The target is the DUF402 domain-containing protein from Aliicoccus persicus, possibly a single domain of it.

Target sequence: MRTKFIDKRGWRRVTDSSYKEQLVTLDDERCLVGLIRINKVTNPLTVKIVGEDVCVVAPGYRWLTIMPENKYYSITVMYDEDWKVLQYYIDINYEHTLELDNARRKDLYLDVLVLPSGKKEVVDKKDLKHALKKDKVTKEQFDFAYSIVDEVYQMLDSDFNGFTTFCNDCKEVMNK

Starting minibinder sequence: MKIDNYKIVTIKLAGQEVEMTGLELLHLLMKLSAEKDSKEAKKLYKEAVKDAKKYFPKYEYSTN

All structures and effects on binding are computational predictions, not measurements.

## Candidate 1

Ala34Ile + Lys36His in the binder is predicted to be damaging. Originally, Ala34 on helix 1 grazes target Thr138 and Gln141, and loop residue Lys36 grazes target Asp135. The variant cannot be placed reliably, so contacts offer no explanation. The starting design remains the baseline.

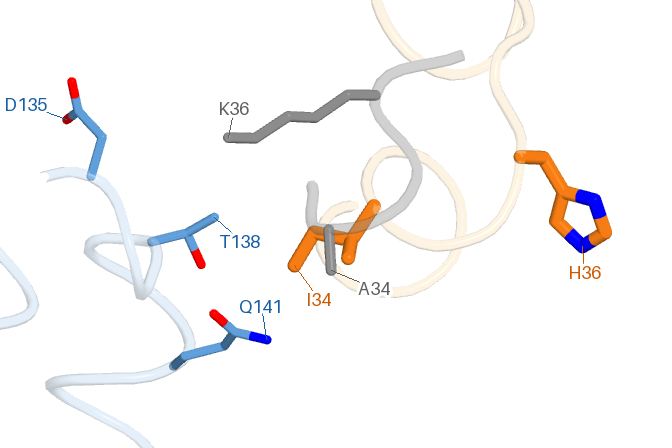
Ala34Ile + Lys36His overlaid on the earlier pose, with old side chains gray, new ones orange, and target Asp135, Thr138 and Gln141 blue. These views use one predicted model apiece and draw its polar contacts as dashes; the description keeps to bonds found in a majority of the models.

## Candidate 2

With Leu23Gln + Met30Ala, computed binding goes up sharply. On helix 1, Leu23 lies against target Phe144, Ile148 and Glu151; glutamine keeps the Ile148 contact and hydrogen-bonds to Glu151. Ala30 retains methionine's contacts with target Glu140 and Gln141 but loses Tyr94 and Phe144. An amide may suit the acidic neighbor, and a smaller residue may seat the helix better, though neither effect is isolated. Both mutations enter the baseline.

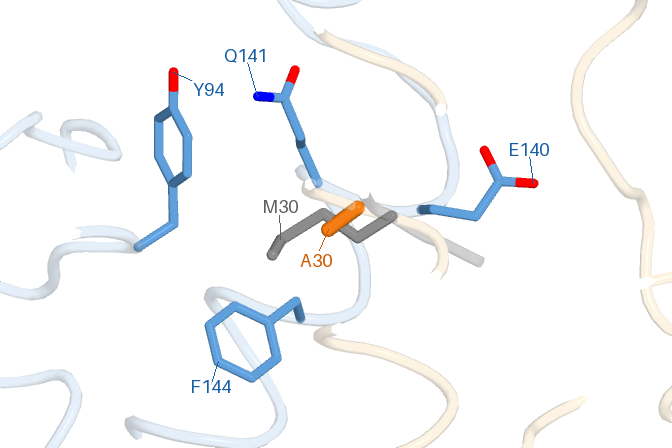
Met30Ala beside target Tyr94, Glu140, Gln141 and Phe144.

## Candidate 3

Asn5Lys + Glu60Gln is predicted to be tolerated, with little net change. Before and after, these loop residues only brush the target, near Ser147 and Lys139 respectively, which may explain why their charge matters little. Neither mutation is kept.

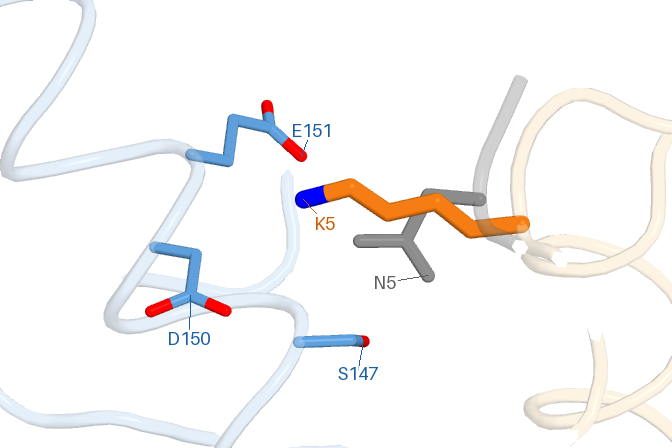
Asn5Lys near target Ser147, Asp150 and Glu151.

## Candidate 4

Tyr6Asn + Ala34Gly is favored by the calculation. Loop position 6 gives up its hydrogen bond to target Gln154, and position 34 stays marginal. However, the backbone of binder Ala30 gains a hydrogen bond to target Gln141, so the benefit may come indirectly from a shift of helix 1. This becomes the baseline.

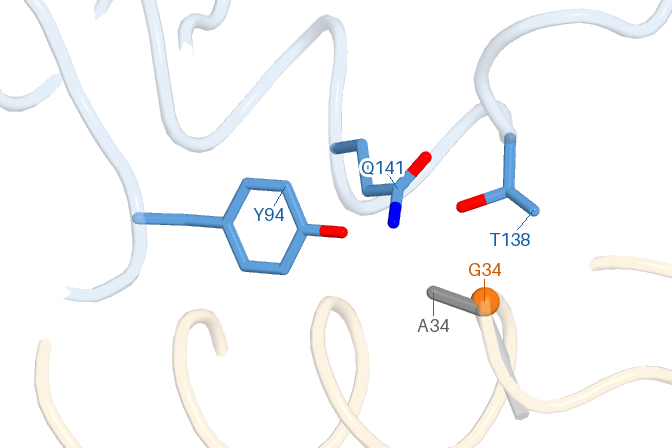
Ala34Gly with target Tyr94, Thr138 and Gln141.

## Candidate 5

Tyr59Phe + Ser62Ala gives a much poorer predicted binder and is discarded. In the binder's C-terminal loop, Tyr59 hydrogen-bonds to target Asp143 and Ser62 to target Glu140. Neither replacement holds a steady contact, suggesting that one or both hydroxyls tether the loop to these carboxylates.

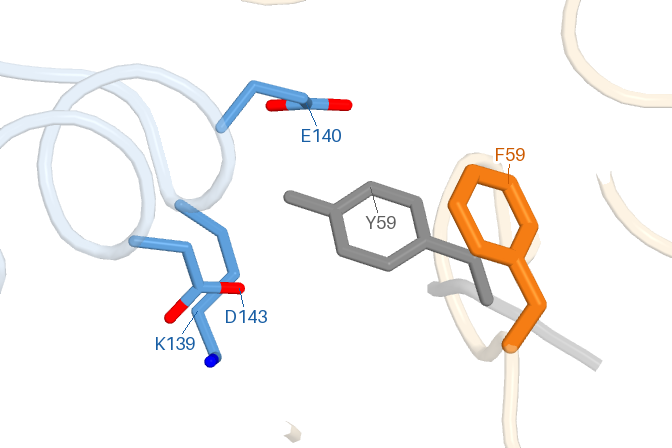
Tyr59Phe near target Lys139, Glu140 and Asp143.

## Candidate 6

Ser33Asn + Lys36Met is strongly disfavored by the calculation. Position 33 on helix 1 trades its hydrogen bond and packing with target Thr138 for a bond to Glu140, while methionine loses lysine's bond to the target Asp135 backbone. Binder Ala30 also loses its backbone bond. The new interaction apparently cannot repay these losses, and the baseline stands.

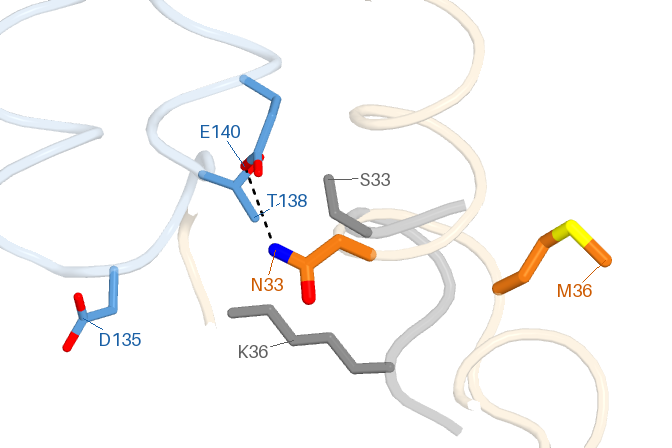
Ser33Asn + Lys36Met with target Asp135, Thr138 and Glu140.

## Candidate 7

Computed binding goes down with Gln23Met + Tyr59Phe. Met23 exchanges the hydrogen bond to target Glu151 for packing against Tyr72, Ile148 and Glu151. Phe59 still touches target Asp143 but no longer hydrogen-bonds to it. Nonpolar contact seems an inadequate substitute at one or both acids. The pair is dropped.

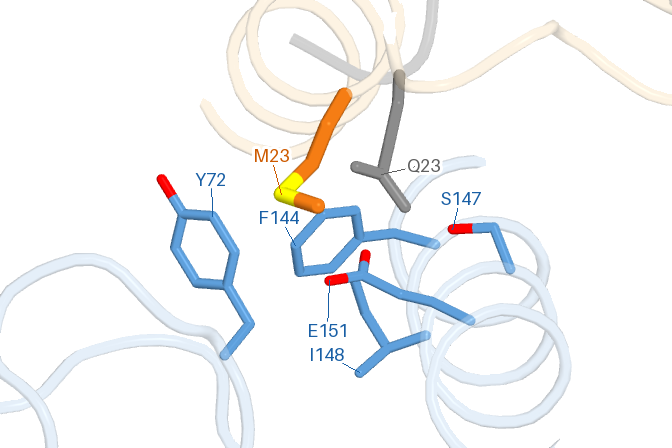
Gln23Met among target Tyr72, Phe144, Ile148 and Glu151.

## Candidate 8

Leu26Asn + Lys36Leu is predicted to be highly damaging and is not retained. Leu26 on helix 1 spans target Glu140, Asp143 and Phe144, whereas asparagine reaches only Phe144. Leu36 cannot reproduce lysine's hydrogen bond to the target Asp135 backbone. Either loss could contribute.

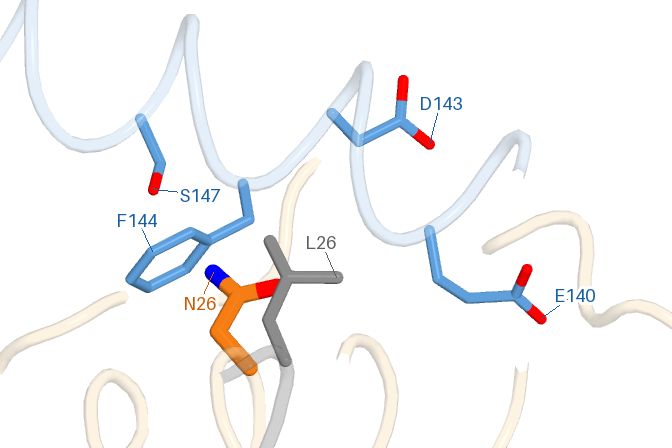
Leu26Asn beside target Glu140, Asp143 and Phe144.

## Candidate 9

His27Arg + Tyr45Phe is predicted to be advantageous. On helix 1, Arg27 preserves histidine's hydrogen bonds to target Tyr72 and the Tyr94 backbone, and extends its packing from Tyr72 and Phe144 to Tyr94. Arginine's reach and flat, hydrogen-donating tip plausibly suit this aromatic cluster. On helix 2, Phe45 stays against target Glu140 without tyrosine's hydrogen bond. Both mutations join the baseline, their separate contributions unresolved.

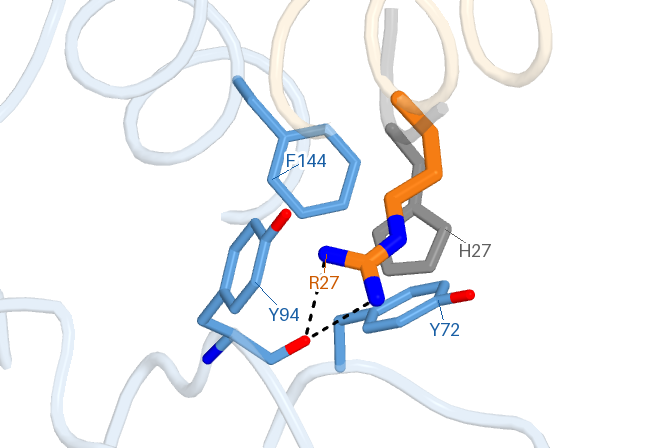
His27Arg with target Tyr72, Tyr94 and Phe144.

## Candidate 10

With Gln23Lys + Phe45Tyr, computed binding goes down steeply. Lys23 replaces the hydrogen bond to target Glu151 with a salt bridge, and Tyr45 regains its bond to target Glu140. These apparent gains do not explain the result. Binder Arg27 loses its packing with target Tyr94, and binder Asn5 its bond to the target Ser147 backbone, perhaps reflecting a shifted fit. The baseline is unchanged.

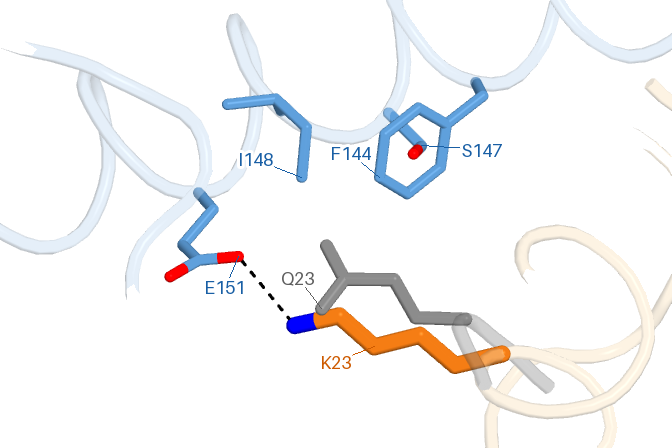
Gln23Lys near target Phe144, Ile148 and Glu151.

## Candidate 11

The calculation strongly disfavors Lys36Tyr + Phe45Tyr, which is set aside. Tyr36 rests on target Thr138, which lysine only skims, and Tyr45 again bonds to target Glu140. Meanwhile, binder Asn5 and Arg27 lose their bonds to the target backbone. Two declines involving Tyr45 hint that phenylalanine fits better, although each includes another mutation.

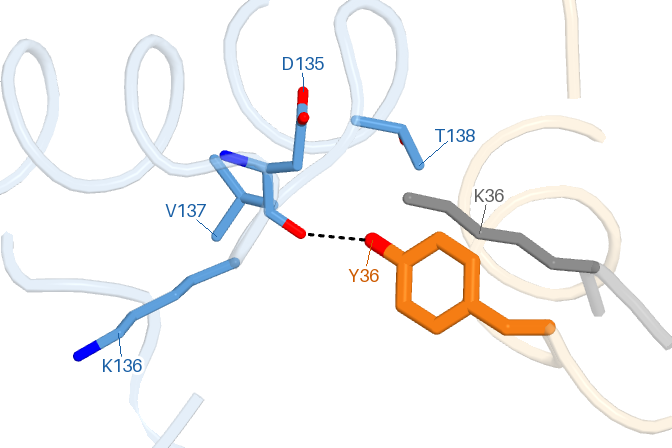
Lys36Tyr alongside target Asp135, Lys136, Val137 and Thr138.

## Candidate 12

Leu26Ser + Ser62Gln yields a poorer predicted binder. Ser26 gives up leucine's packing and only grazes target Phe144 and Ser147. Gln62 keeps the backbone hydrogen bond to target Glu140, but its side chain packs there without serine's bond. Either change may be responsible, and neither is adopted.

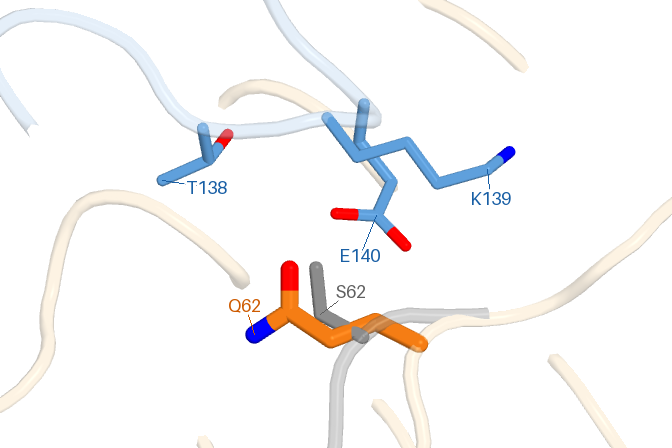
Ser62Gln near target Thr138, Lys139 and Glu140.

## Candidate 13

Gln23Leu + Leu26Gly leaves computed binding about the same. Leu23 lies against target Ile148 instead of bonding to Glu151, and Gly26 has almost no contact. Binder Ala30 and Ser33 gain packing with target Phe144 and Glu140 respectively, which may compensate. Gln23 and Leu26 thus appear replaceable in this combination, but the baseline keeps both.

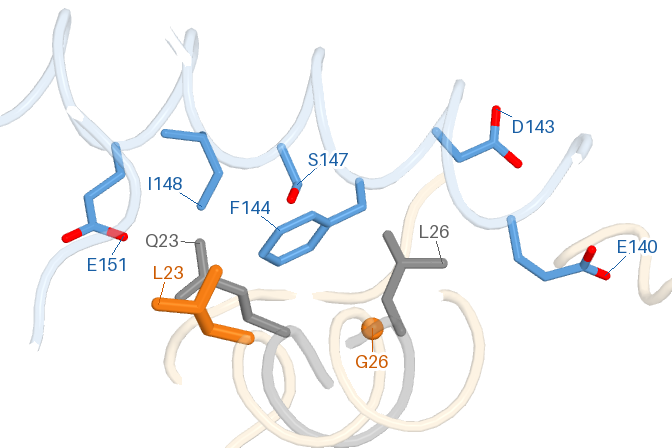
Gln23Leu + Leu26Gly with target Glu140, Phe144, Ile148 and Glu151.

## Candidate 14

Leu26Phe + Arg27Trp is predicted to be damaging and is not carried forward. Despite its size, Phe26 hardly reaches target Phe144 and loses Glu140 and Asp143. Trp27 keeps the aromatic packing and the bond to the target Tyr94 backbone, but not the bond to Tyr72. Bulky rings may fit this face less well than more flexible chains.

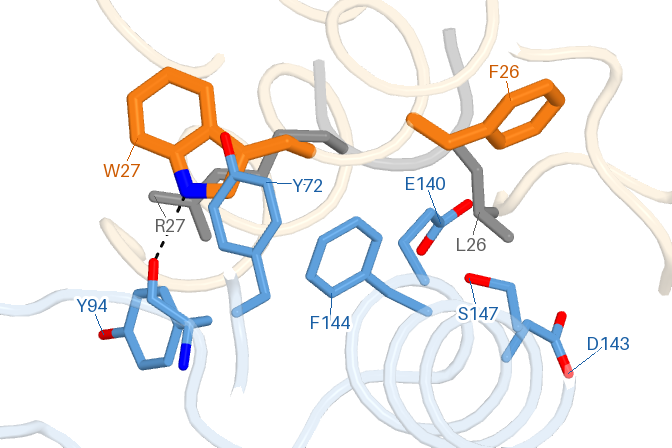
Leu26Phe + Arg27Trp beside target Tyr72, Tyr94 and Phe144.

## Candidate 15

Ala30Glu + Tyr61Arg makes a far poorer predicted binder, so the baseline stays. Ala30 sits against target Glu140 and Gln141, while loop residue Tyr61 merely brushes Glu140. No dependable bound arrangement emerges for the variant. A larger, acidic residue at position 30 might crowd the site and repel target Glu140.

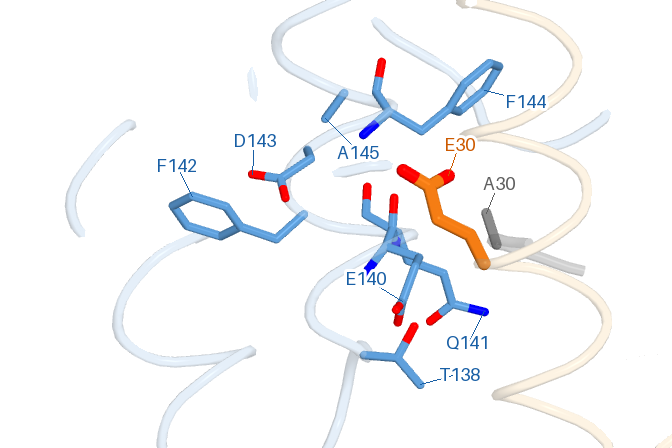
Ala30Glu overlaid on the earlier pose, with target Glu140, Gln141 and Phe144.

## Candidate 16

Ser33Gln + Ser62Tyr is predicted to be severely damaging. The baseline serines hydrogen-bond to target Thr138 and Glu140 respectively. The variant's placement is too uncertain to assign contacts, though larger residues may not fit at such short range. Both serines are retained.

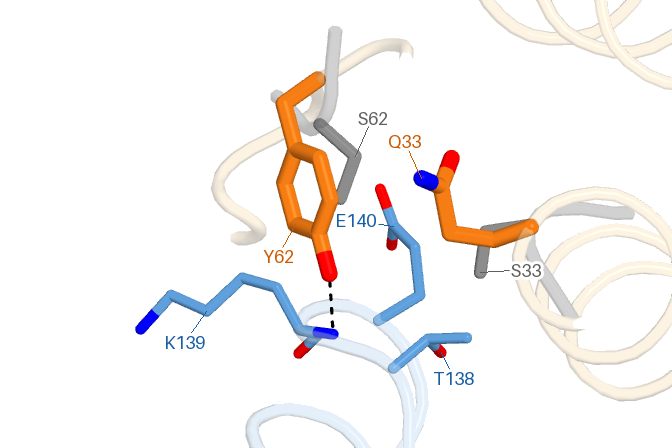
Ser33Gln + Ser62Tyr with target Thr138, Lys139 and Glu140.

## Candidate 17

Computed binding goes down markedly with Leu26Ile + Arg27Asn, and the pair is rejected. Both replacements contact only target Phe144, and asparagine is probably too short to reach the target's Tyr72 and Tyr94 as arginine does. Binder Gln23 and Ala30 also lose their bonds to target Glu151 and Gln141, suggesting disruption along helix 1.

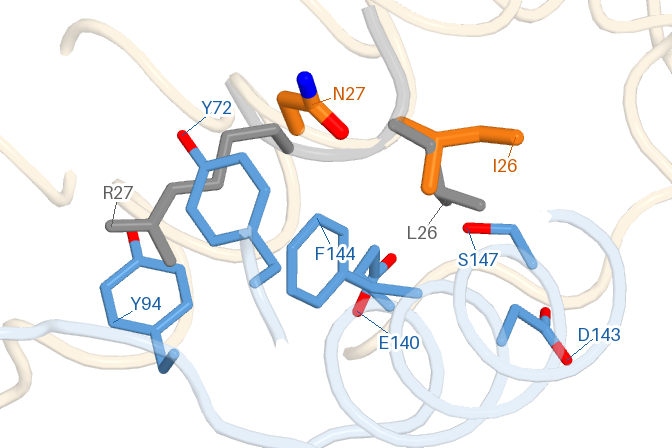
Leu26Ile + Arg27Asn among target Tyr72, Tyr94, Asp143 and Phe144.

## Candidate 18

Arg27Phe + Lys31Ile is disfavored by the calculation and is not kept. Phe27 preserves packing with target Tyr72, Tyr94 and Phe144 but none of arginine's hydrogen bonds. Ile31 on helix 1 adds packing and a backbone bond to target Tyr94, which lysine scarcely contacts. The decline despite these gains suggests that hydrogen bonding at position 27 matters.

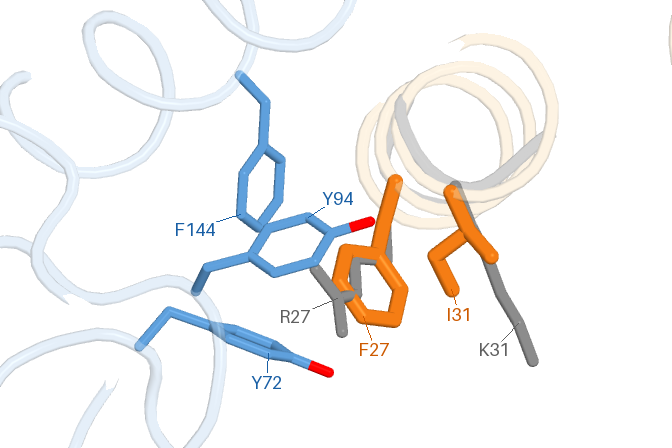
Arg27Phe + Lys31Ile beside target Tyr72, Tyr94 and Phe144.

## Final design

Candidate 9 is the best overall and a far better predicted binder than the start, with a confidently modelled interface. It carries Tyr6Asn + Leu23Gln + His27Arg + Met30Ala + Ala34Gly + Tyr45Phe.

Final sequence: MKIDNNKIVTIKLAGQEVEMTGQELLRLLAKLSGEKDSKEAKKLFKEAVKDAKKYFPKYEYSTN

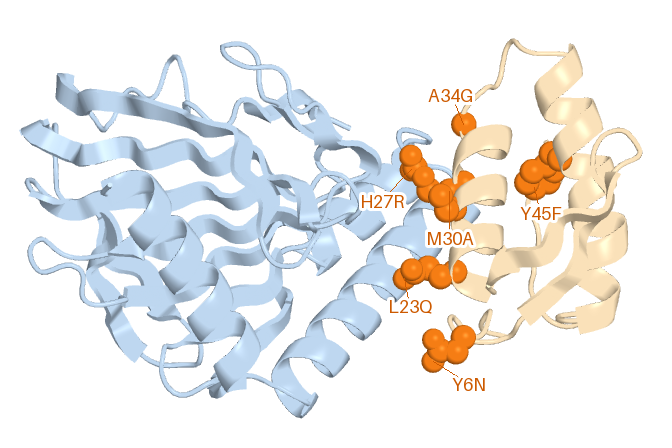
The final complex, with the target pale blue, the binder pale orange and side chains that differ from the start as orange spheres.

## What the predictions favor

Binder helix 1 and the C-terminal loop carry most of the interface. Because mutations come in pairs, individual preferences are inferred.

On helix 1, the predictions favor a long hydrogen-bond donor, Arg27, against target Tyr72, Tyr94 and Phe144. They favor small residues farther along: Ala30 against target Glu140 and Gln141, Ser33 bonded to target Thr138, and Gly34 beside it. A neutral amide at position 23 suits target Glu151, and leucine at 26 covers target Glu140, Asp143 and Phe144, although Leu23 with Gly26 is tolerated. Elsewhere, the predictions favor nonpolar Phe45 against target Glu140, and the hydroxyls of binder Tyr59 and Ser62 facing target Asp143 and Glu140.

They disfavor combinations that enlarge binder residues 30, 33 or 62, remove the loop hydroxyls, sacrifice hydrogen bonds at 27, put lysine or methionine at 23, or replace Lys36. An added salt bridge or hydrogen bond does not ensure better computed binding when existing contacts are lost.